Mutating a nanobody against a bacterial YlxP-like protein

The starting design is a 123-residue nanobody that sits across a helix and the neighboring strands of a bacterial YlxP-like protein. Its CDR2 loop faces the helix, while CDR3 runs along one strand.

Target sequence: MVVGILTVKLGIPGARSLKEKRKVVRSVKDRVKAKFNASIAEVANHDLHQTATLGVSVVSADAPHADSQLQKILSLINETALVSHVSTELLNINER

Starting nanobody: EVQLVESGGGVVQPGGSLRLSCAASGFSIRNYVLYWYRQAAGIERELIASILLDGSASYVDSVKGRFTISRDNSENTMYLQMNSLRAEDTGLYYCAAINWRRPYTPDFNPDYWGQGTLVTVSS

Numbering is sequential along each chain and follows no antibody scheme. Binder W100 lies between the target's helix and the strand bearing V86 and T88, and binder L47, in the framework, rests on target L82 and S84. All structures and binding changes here are computed predictions, not measurements.

Each trial mutates the best nanobody so far, called the reference. Mutations are carried forward only when they improve on it.

Trial 1 is Y to F at position 104, in CDR3. The tyrosine leans on target T7, and its backbone hydrogen bonds to target S87. Think of this as a predicted downgrade to binding. The variant has no reliable placement on the target. Only the hydroxyl is removed, so it presumably helps, although the contacts do not show how.

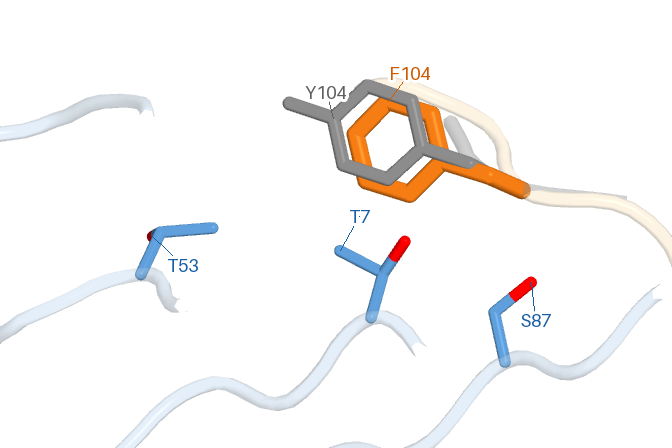
Y to F at position 104, with the old side chain gray, the new one orange, and target T7, T53 and S87 blue. Throughout, dashed lines are the polar contacts of just the one model drawn; the description keeps to bonds found in a majority of the models.

Trial 2 combines Y to I at position 35, in CDR1, with A to N at position 57, in CDR2. The tyrosine rests on target S84, and the alanine grazes target N78. In silico, the pair should lower affinity sharply. No dependable complex emerges. Losing the ring or crowding position 57 could each be responsible.

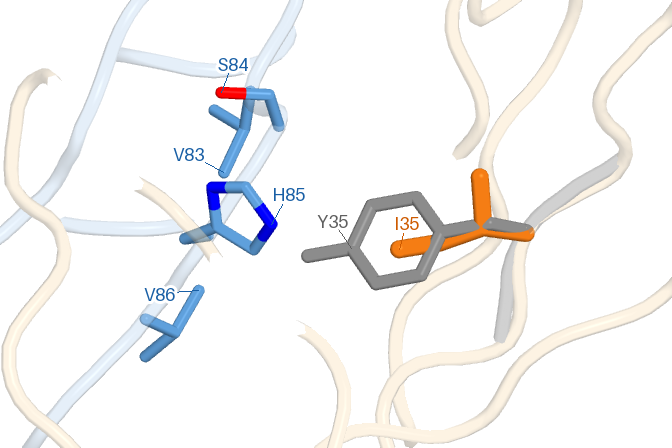
Y to I at position 35, overlaid on the reference pose, with target V83 through V86.

Trial 3 makes P to G at position 103 and F to G at position 108, both in CDR3. The proline's backbone bonds to target S87, and the phenylalanine lies against target K9 and H85. The predicted affinity trails that of the reference. The new contacts are uncertain, but two glycines probably loosen the loop and remove packing surface.

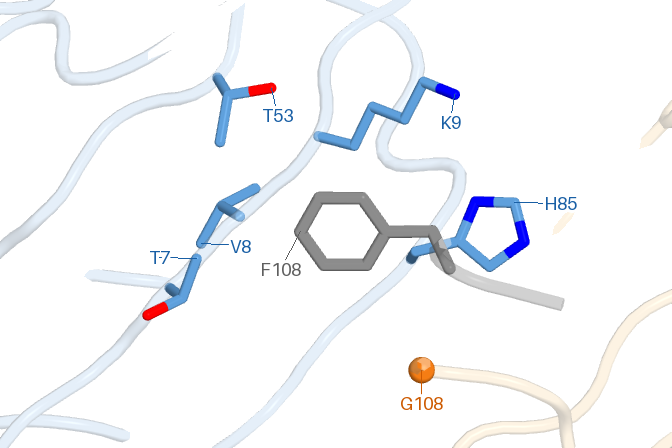
F to G at position 108, near target T7, K9 and H85.

Trial 4 pairs L to N at position 52, in CDR2, with P to N at position 110, in CDR3. The leucine meets L74 and N78 on the target helix, while the proline has no consistent partner. Modelled binding falls far below the reference, with no clear docking arrangement. A polar amide may suit target L74 poorly, though losing the proline could also matter.

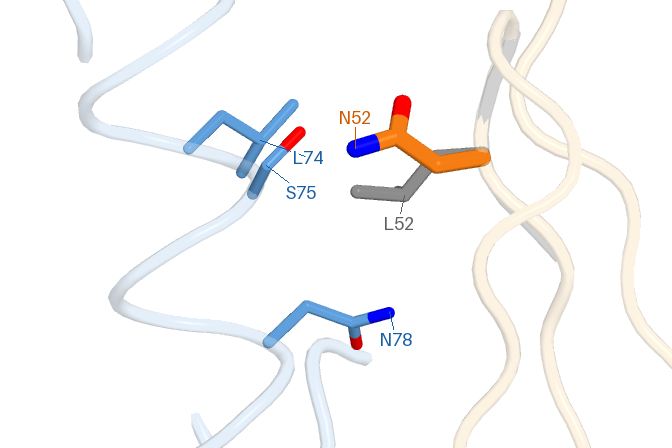
L to N at position 52, overlaid on the reference pose, with target L74, S75 and N78.

Trial 5 is S to L at position 58, in CDR2. The serine hydrogen bonds to target N78 and touches target L82. As I read the prediction, this is a loss for binding. Where the leucine would sit is unclear, but its side chain cannot make the serine's hydrogen bond, which may explain the cost.

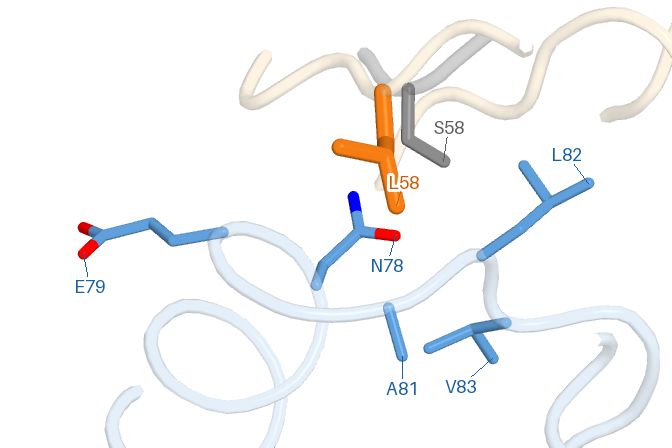
S to L at position 58, near target N78, A81 and L82.

Trial 6 joins L to N at position 52 with Y to Q at position 104. The leucine contacts target L74 and N78, and the tyrosine contacts target T7 and S87. Given both mutations, the nanobody is expected to bind much worse. Its placement is unresolved. Smaller amides probably weaken two separate packing sites, in proportions we cannot tell.

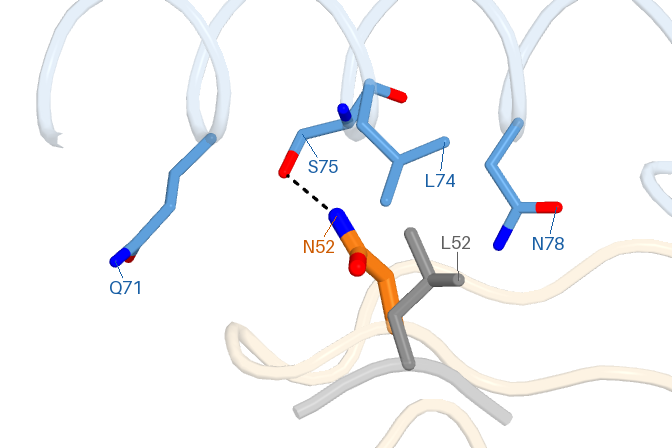
L to N at position 52, near target Q71, L74 and N78.

Trial 7 makes L to F at position 52 alone, replacing the leucine beside target L74 and N78 with a ring. Count this as a downgrade to computed binding. There is no trustworthy pose to inspect. Both side chains are hydrophobic, so this spot on the helix seems to select for shape or size.

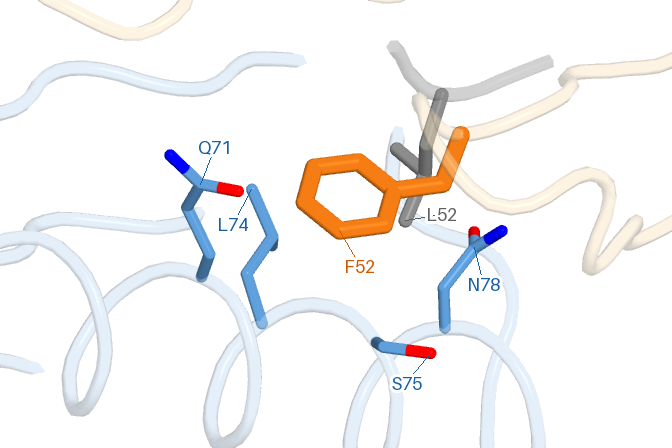
L to F at position 52, near target L74, S75 and N78.

Trial 8 is S to W at position 50, in CDR2, where the serine only brushes target N78, L82 and V83. In silico, this should greatly lower affinity. The variant finds no convincing fit. Light contact need not mean spare room, and the indole is probably too large.

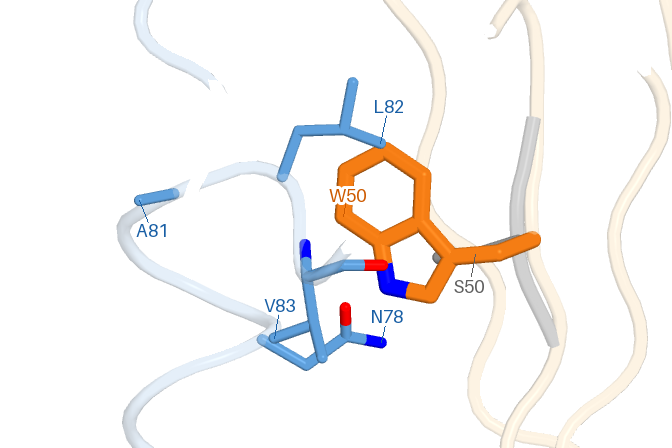
S to W at position 50, overlaid on the reference pose, with target N78, L82 and V83.

Trial 9 combines Y to R at position 104 with F to G at position 108. The first ring covers target T7, and the second covers target K9 and H85. The expected affinity falls short of the reference's, and the geometry is uncertain. Lost aromatic packing is a plausible cause, perhaps along with a new positive charge near target K9.

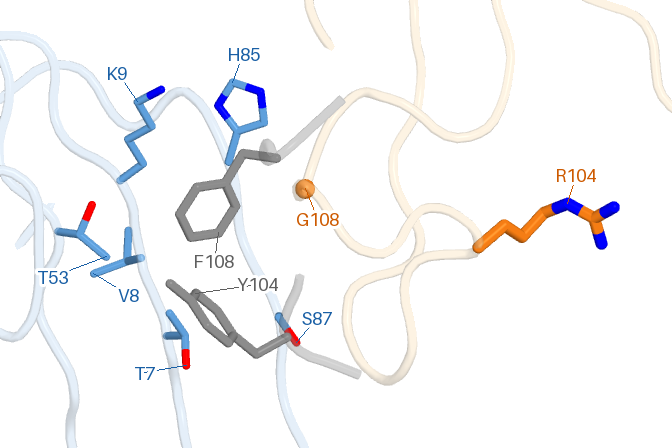
Y to R at position 104 and F to G at position 108, near target T7, K9, H85 and S87.

Trial 10 makes W to T at position 100 and R to S at position 102, in CDR3. The tryptophan contacts target L70, Q71, L74, V86 and T88. Both backbones bond to target T88, and the arginine's also to target S87. The calculation places this variant below the reference, without a settled pose. Threonine probably cannot span helix and strand as tryptophan does, but the serine may contribute too.

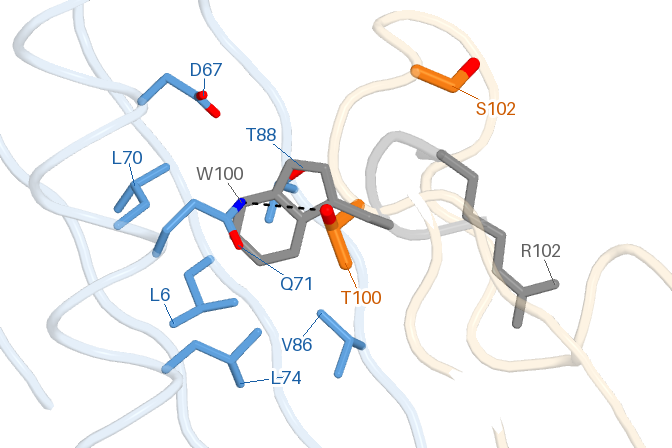
W to T at position 100 and R to S at position 102, near target L70, L74, V86 and T88.

Trial 11 is Y to F at position 35, whose ring rests on target S84. The way I see it, this is a predicted gain for binding, and the variant becomes the reference. The phenylalanine keeps the same contact, so the contacts do not explain the gain. Perhaps the hydroxyl is costly to bury.

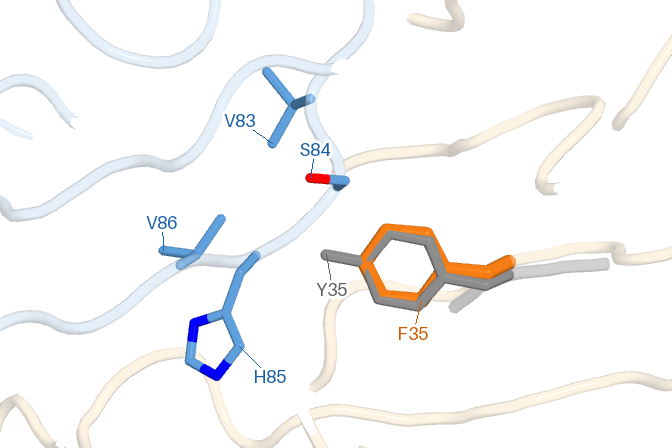
Y to F at position 35, near target V83 through V86.

Trial 12 is A to L at position 57, where the alanine just reaches target N78. With this mutation, the nanobody is predicted to bind far worse and cannot be placed reliably. Together with the earlier variant carrying asparagine here, this suggests that CDR2 has trouble accommodating a larger side chain at this position.

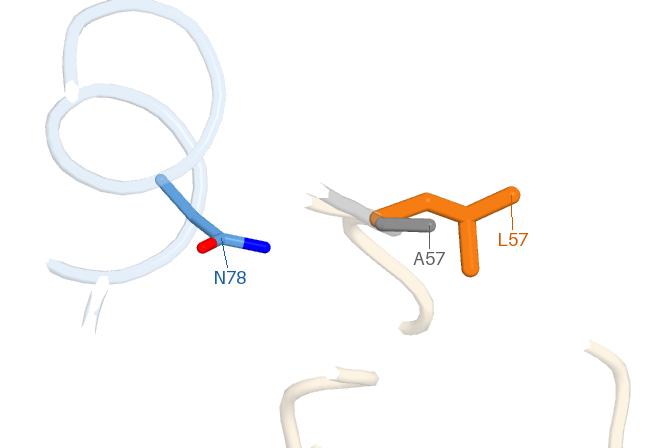
A to L at position 57, overlaid on the reference pose, with target N78.

Trial 13 is R to H at position 101, in CDR3. The arginine forms a salt bridge with target D67, hydrogen bonds to target T88, and lies against target T88 and L90. In silico, affinity should stay about the same, so the reference keeps arginine. Histidine only skims target D67 and T88. Backbone bonds from binder W100 to target T88 and from binder R102 to target S87 disappear, while W100 gains packing against target L6. That packing may compensate, or the salt bridge may be worth little.

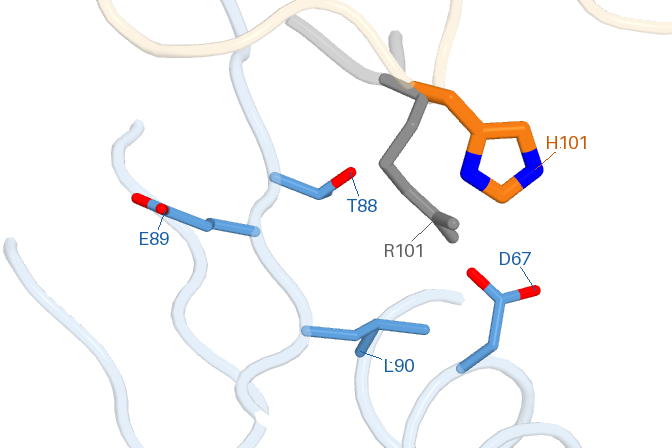
R to H at position 101, near target D67, T88 and L90.

Trial 14 is A to G at position 57, removing the methyl from the residue that grazes target N78. The computed affinity exceeds that of the reference, and G57 is carried forward with F35. Glycine touches target N78 just as lightly, so no new contact accounts for this. It may relieve crowding or backbone strain, which would fit the results with leucine and asparagine.

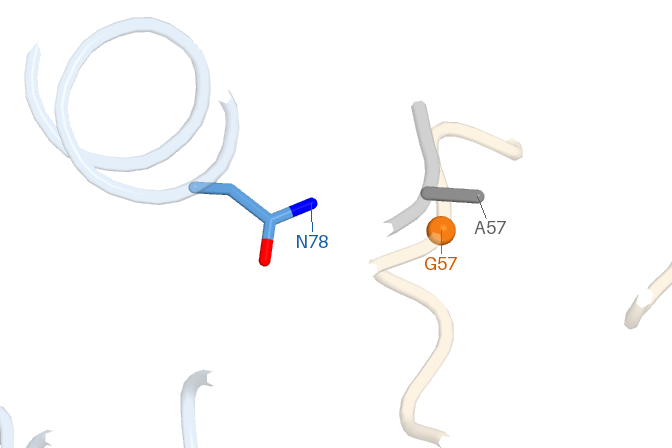
A to G at position 57, beside target N78.

Trial 15 pairs S to W at position 50 with D to Y at position 54, both in CDR2. In the current reference, the serine hydrogen bonds to the backbone of target V83, and the aspartate to target S75. Predicted binding lands far below the reference, with no well-defined complex. Both bonds are probably lost, although the tryptophan alone is very damaging in trial 8, so the tyrosine's share is unknown.

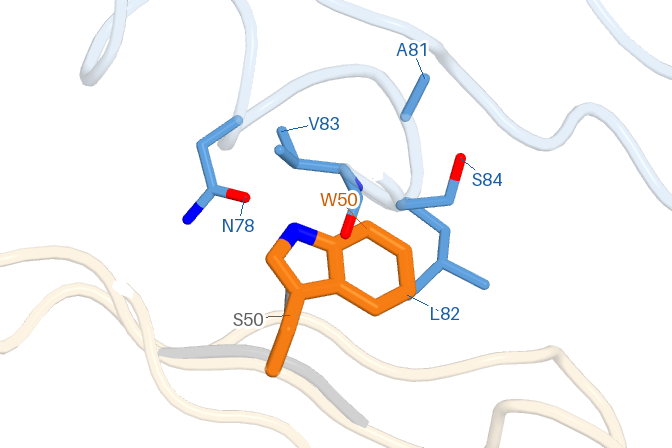
S to W at position 50, overlaid on the reference pose, with target N78, V83 and S84.

Trial 16 makes P to G at position 103 and F to A at position 108. The proline now touches target E89 as well as bonding to target S87, and the phenylalanine meets target K9 and H85. I read this as a large loss for modelled binding. Glycine only brushes target S87 and T88. Alanine touches target H85 and bonds to it through the backbone, but misses target K9. Binder W100, R101 and R102 also lose contacts with target D67, T88 and S87, respectively, suggesting that the disturbance spreads along CDR3.

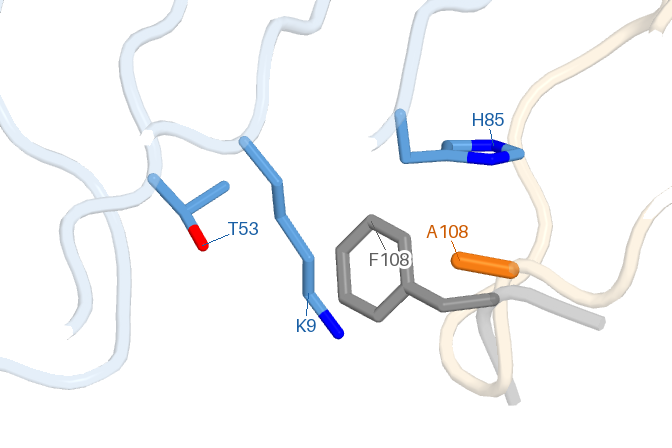
F to A at position 108, near target K9, T53 and H85.

Trial 17 combines L to E at position 52 with I to L at position 98, in CDR3. The original leucine lies on target L74, S75 and N78, and the isoleucine on target H85. Given this pair, the nanobody is expected to bind much worse. Its contacts cannot be assigned with confidence. A charge against target L74 is plausibly unfavorable, though the altered branching at position 98 is not tested separately.

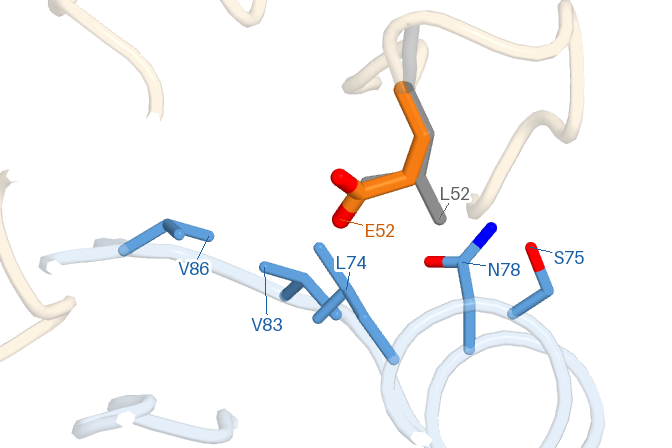
L to E at position 52, overlaid on the reference pose, with target L74, S75 and N78.

Trial 18 makes F to W at position 108 and N to G at position 109, in CDR3. The phenylalanine contacts target K9 and H85, and the asparagine skims that same histidine. Think of the pair as a predicted upgrade to binding, and both mutations enter the reference. Tryptophan keeps the old partners and adds target T7, V8, T53, V86 and S87, while glycine stays in slight contact with target H85. Binder I98 replaces binder V33 against target V86. Binder W100 gains target L6 and trades packing for a hydrogen bond at target D67, and binder R101 stops packing against target T88. The broader ring probably covers the sheet better, and glycine may help it settle there.

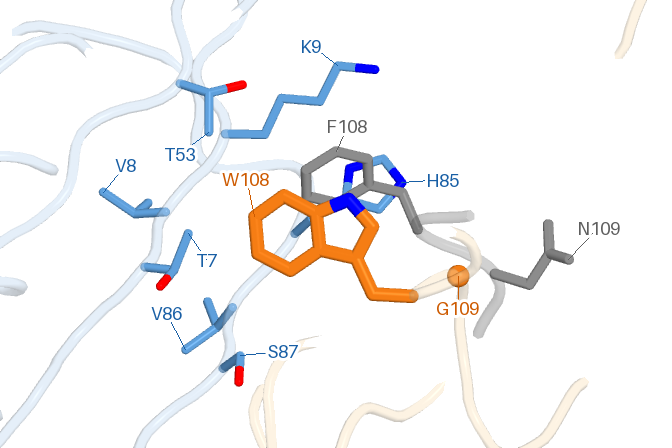
F to W at position 108 and N to G at position 109, near target T7, K9, T53 and H85.

Trial 19 is G to Y at position 109, where the glycine hardly meets target H85. In silico, this should lower affinity, so glycine stays. Tyrosine likewise only grazes that histidine. Binder I98 loses target V86, and binder W100 loses target L6 and its hydrogen bond to target D67, while binder V33 and R101 regain their earlier packing. This reversal suggests that position 109 acts through the shape of the loop.

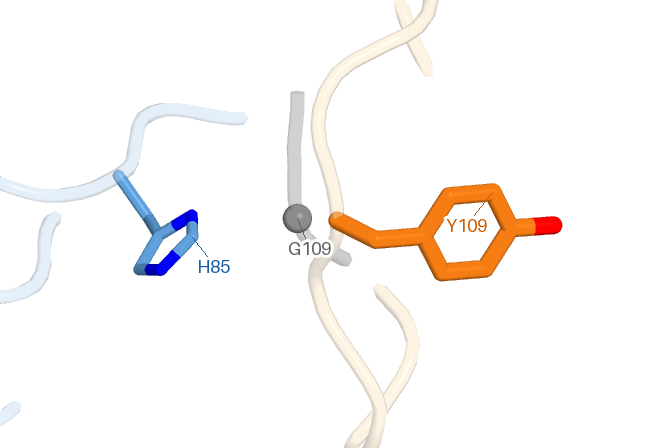
G to Y at position 109, beside target H85.

The best design overall carries Y to F at position 35, A to G at position 57, F to W at position 108 and N to G at position 109. It is predicted to bind far better than the start, and its interface is modelled with confidence.

Final nanobody: EVQLVESGGGVVQPGGSLRLSCAASGFSIRNYVLFWYRQAAGIERELIASILLDGSGSYVDSVKGRFTISRDNSENTMYLQMNSLRAEDTGLYYCAAINWRRPYTPDWGPDYWGQGTLVTVSS

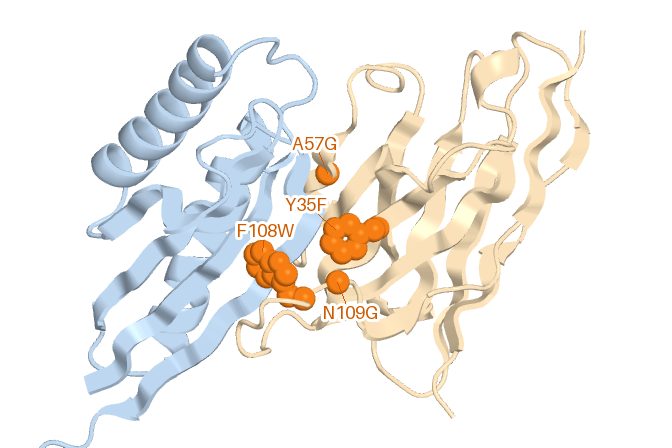
The final complex, with the target pale blue, the binder pale orange, and the side chains that differ from the start as orange spheres.

For this target, the predictions favor a CDR3 that hydrogen bonds through its backbone to target S87 and T88, with large rings on either side. Binder W100 bridges helix and strand, Y104 covers target T7, and W108 spreads across the sheet. Binder position 101 is more forgiving, accepting histidine about as well as arginine. Elsewhere on the binder, they favor phenylalanine at 35 against target S84, leucine at 52 against target L74, and small hydrogen-bonding residues at 50, 54 and 58, facing target V83, S75 and N78. Glycine is preferred at binder positions 57 and 109, probably for the loop shapes it allows.

The predictions argue against bulk at binder positions 50, 57, 58 and 109, and against phenylalanine at 52 or 104. On the less direct evidence of paired mutations, they also disfavor polar or charged residues at 52, and giving up the proline at 103 or the rings at 35, 100 and 108.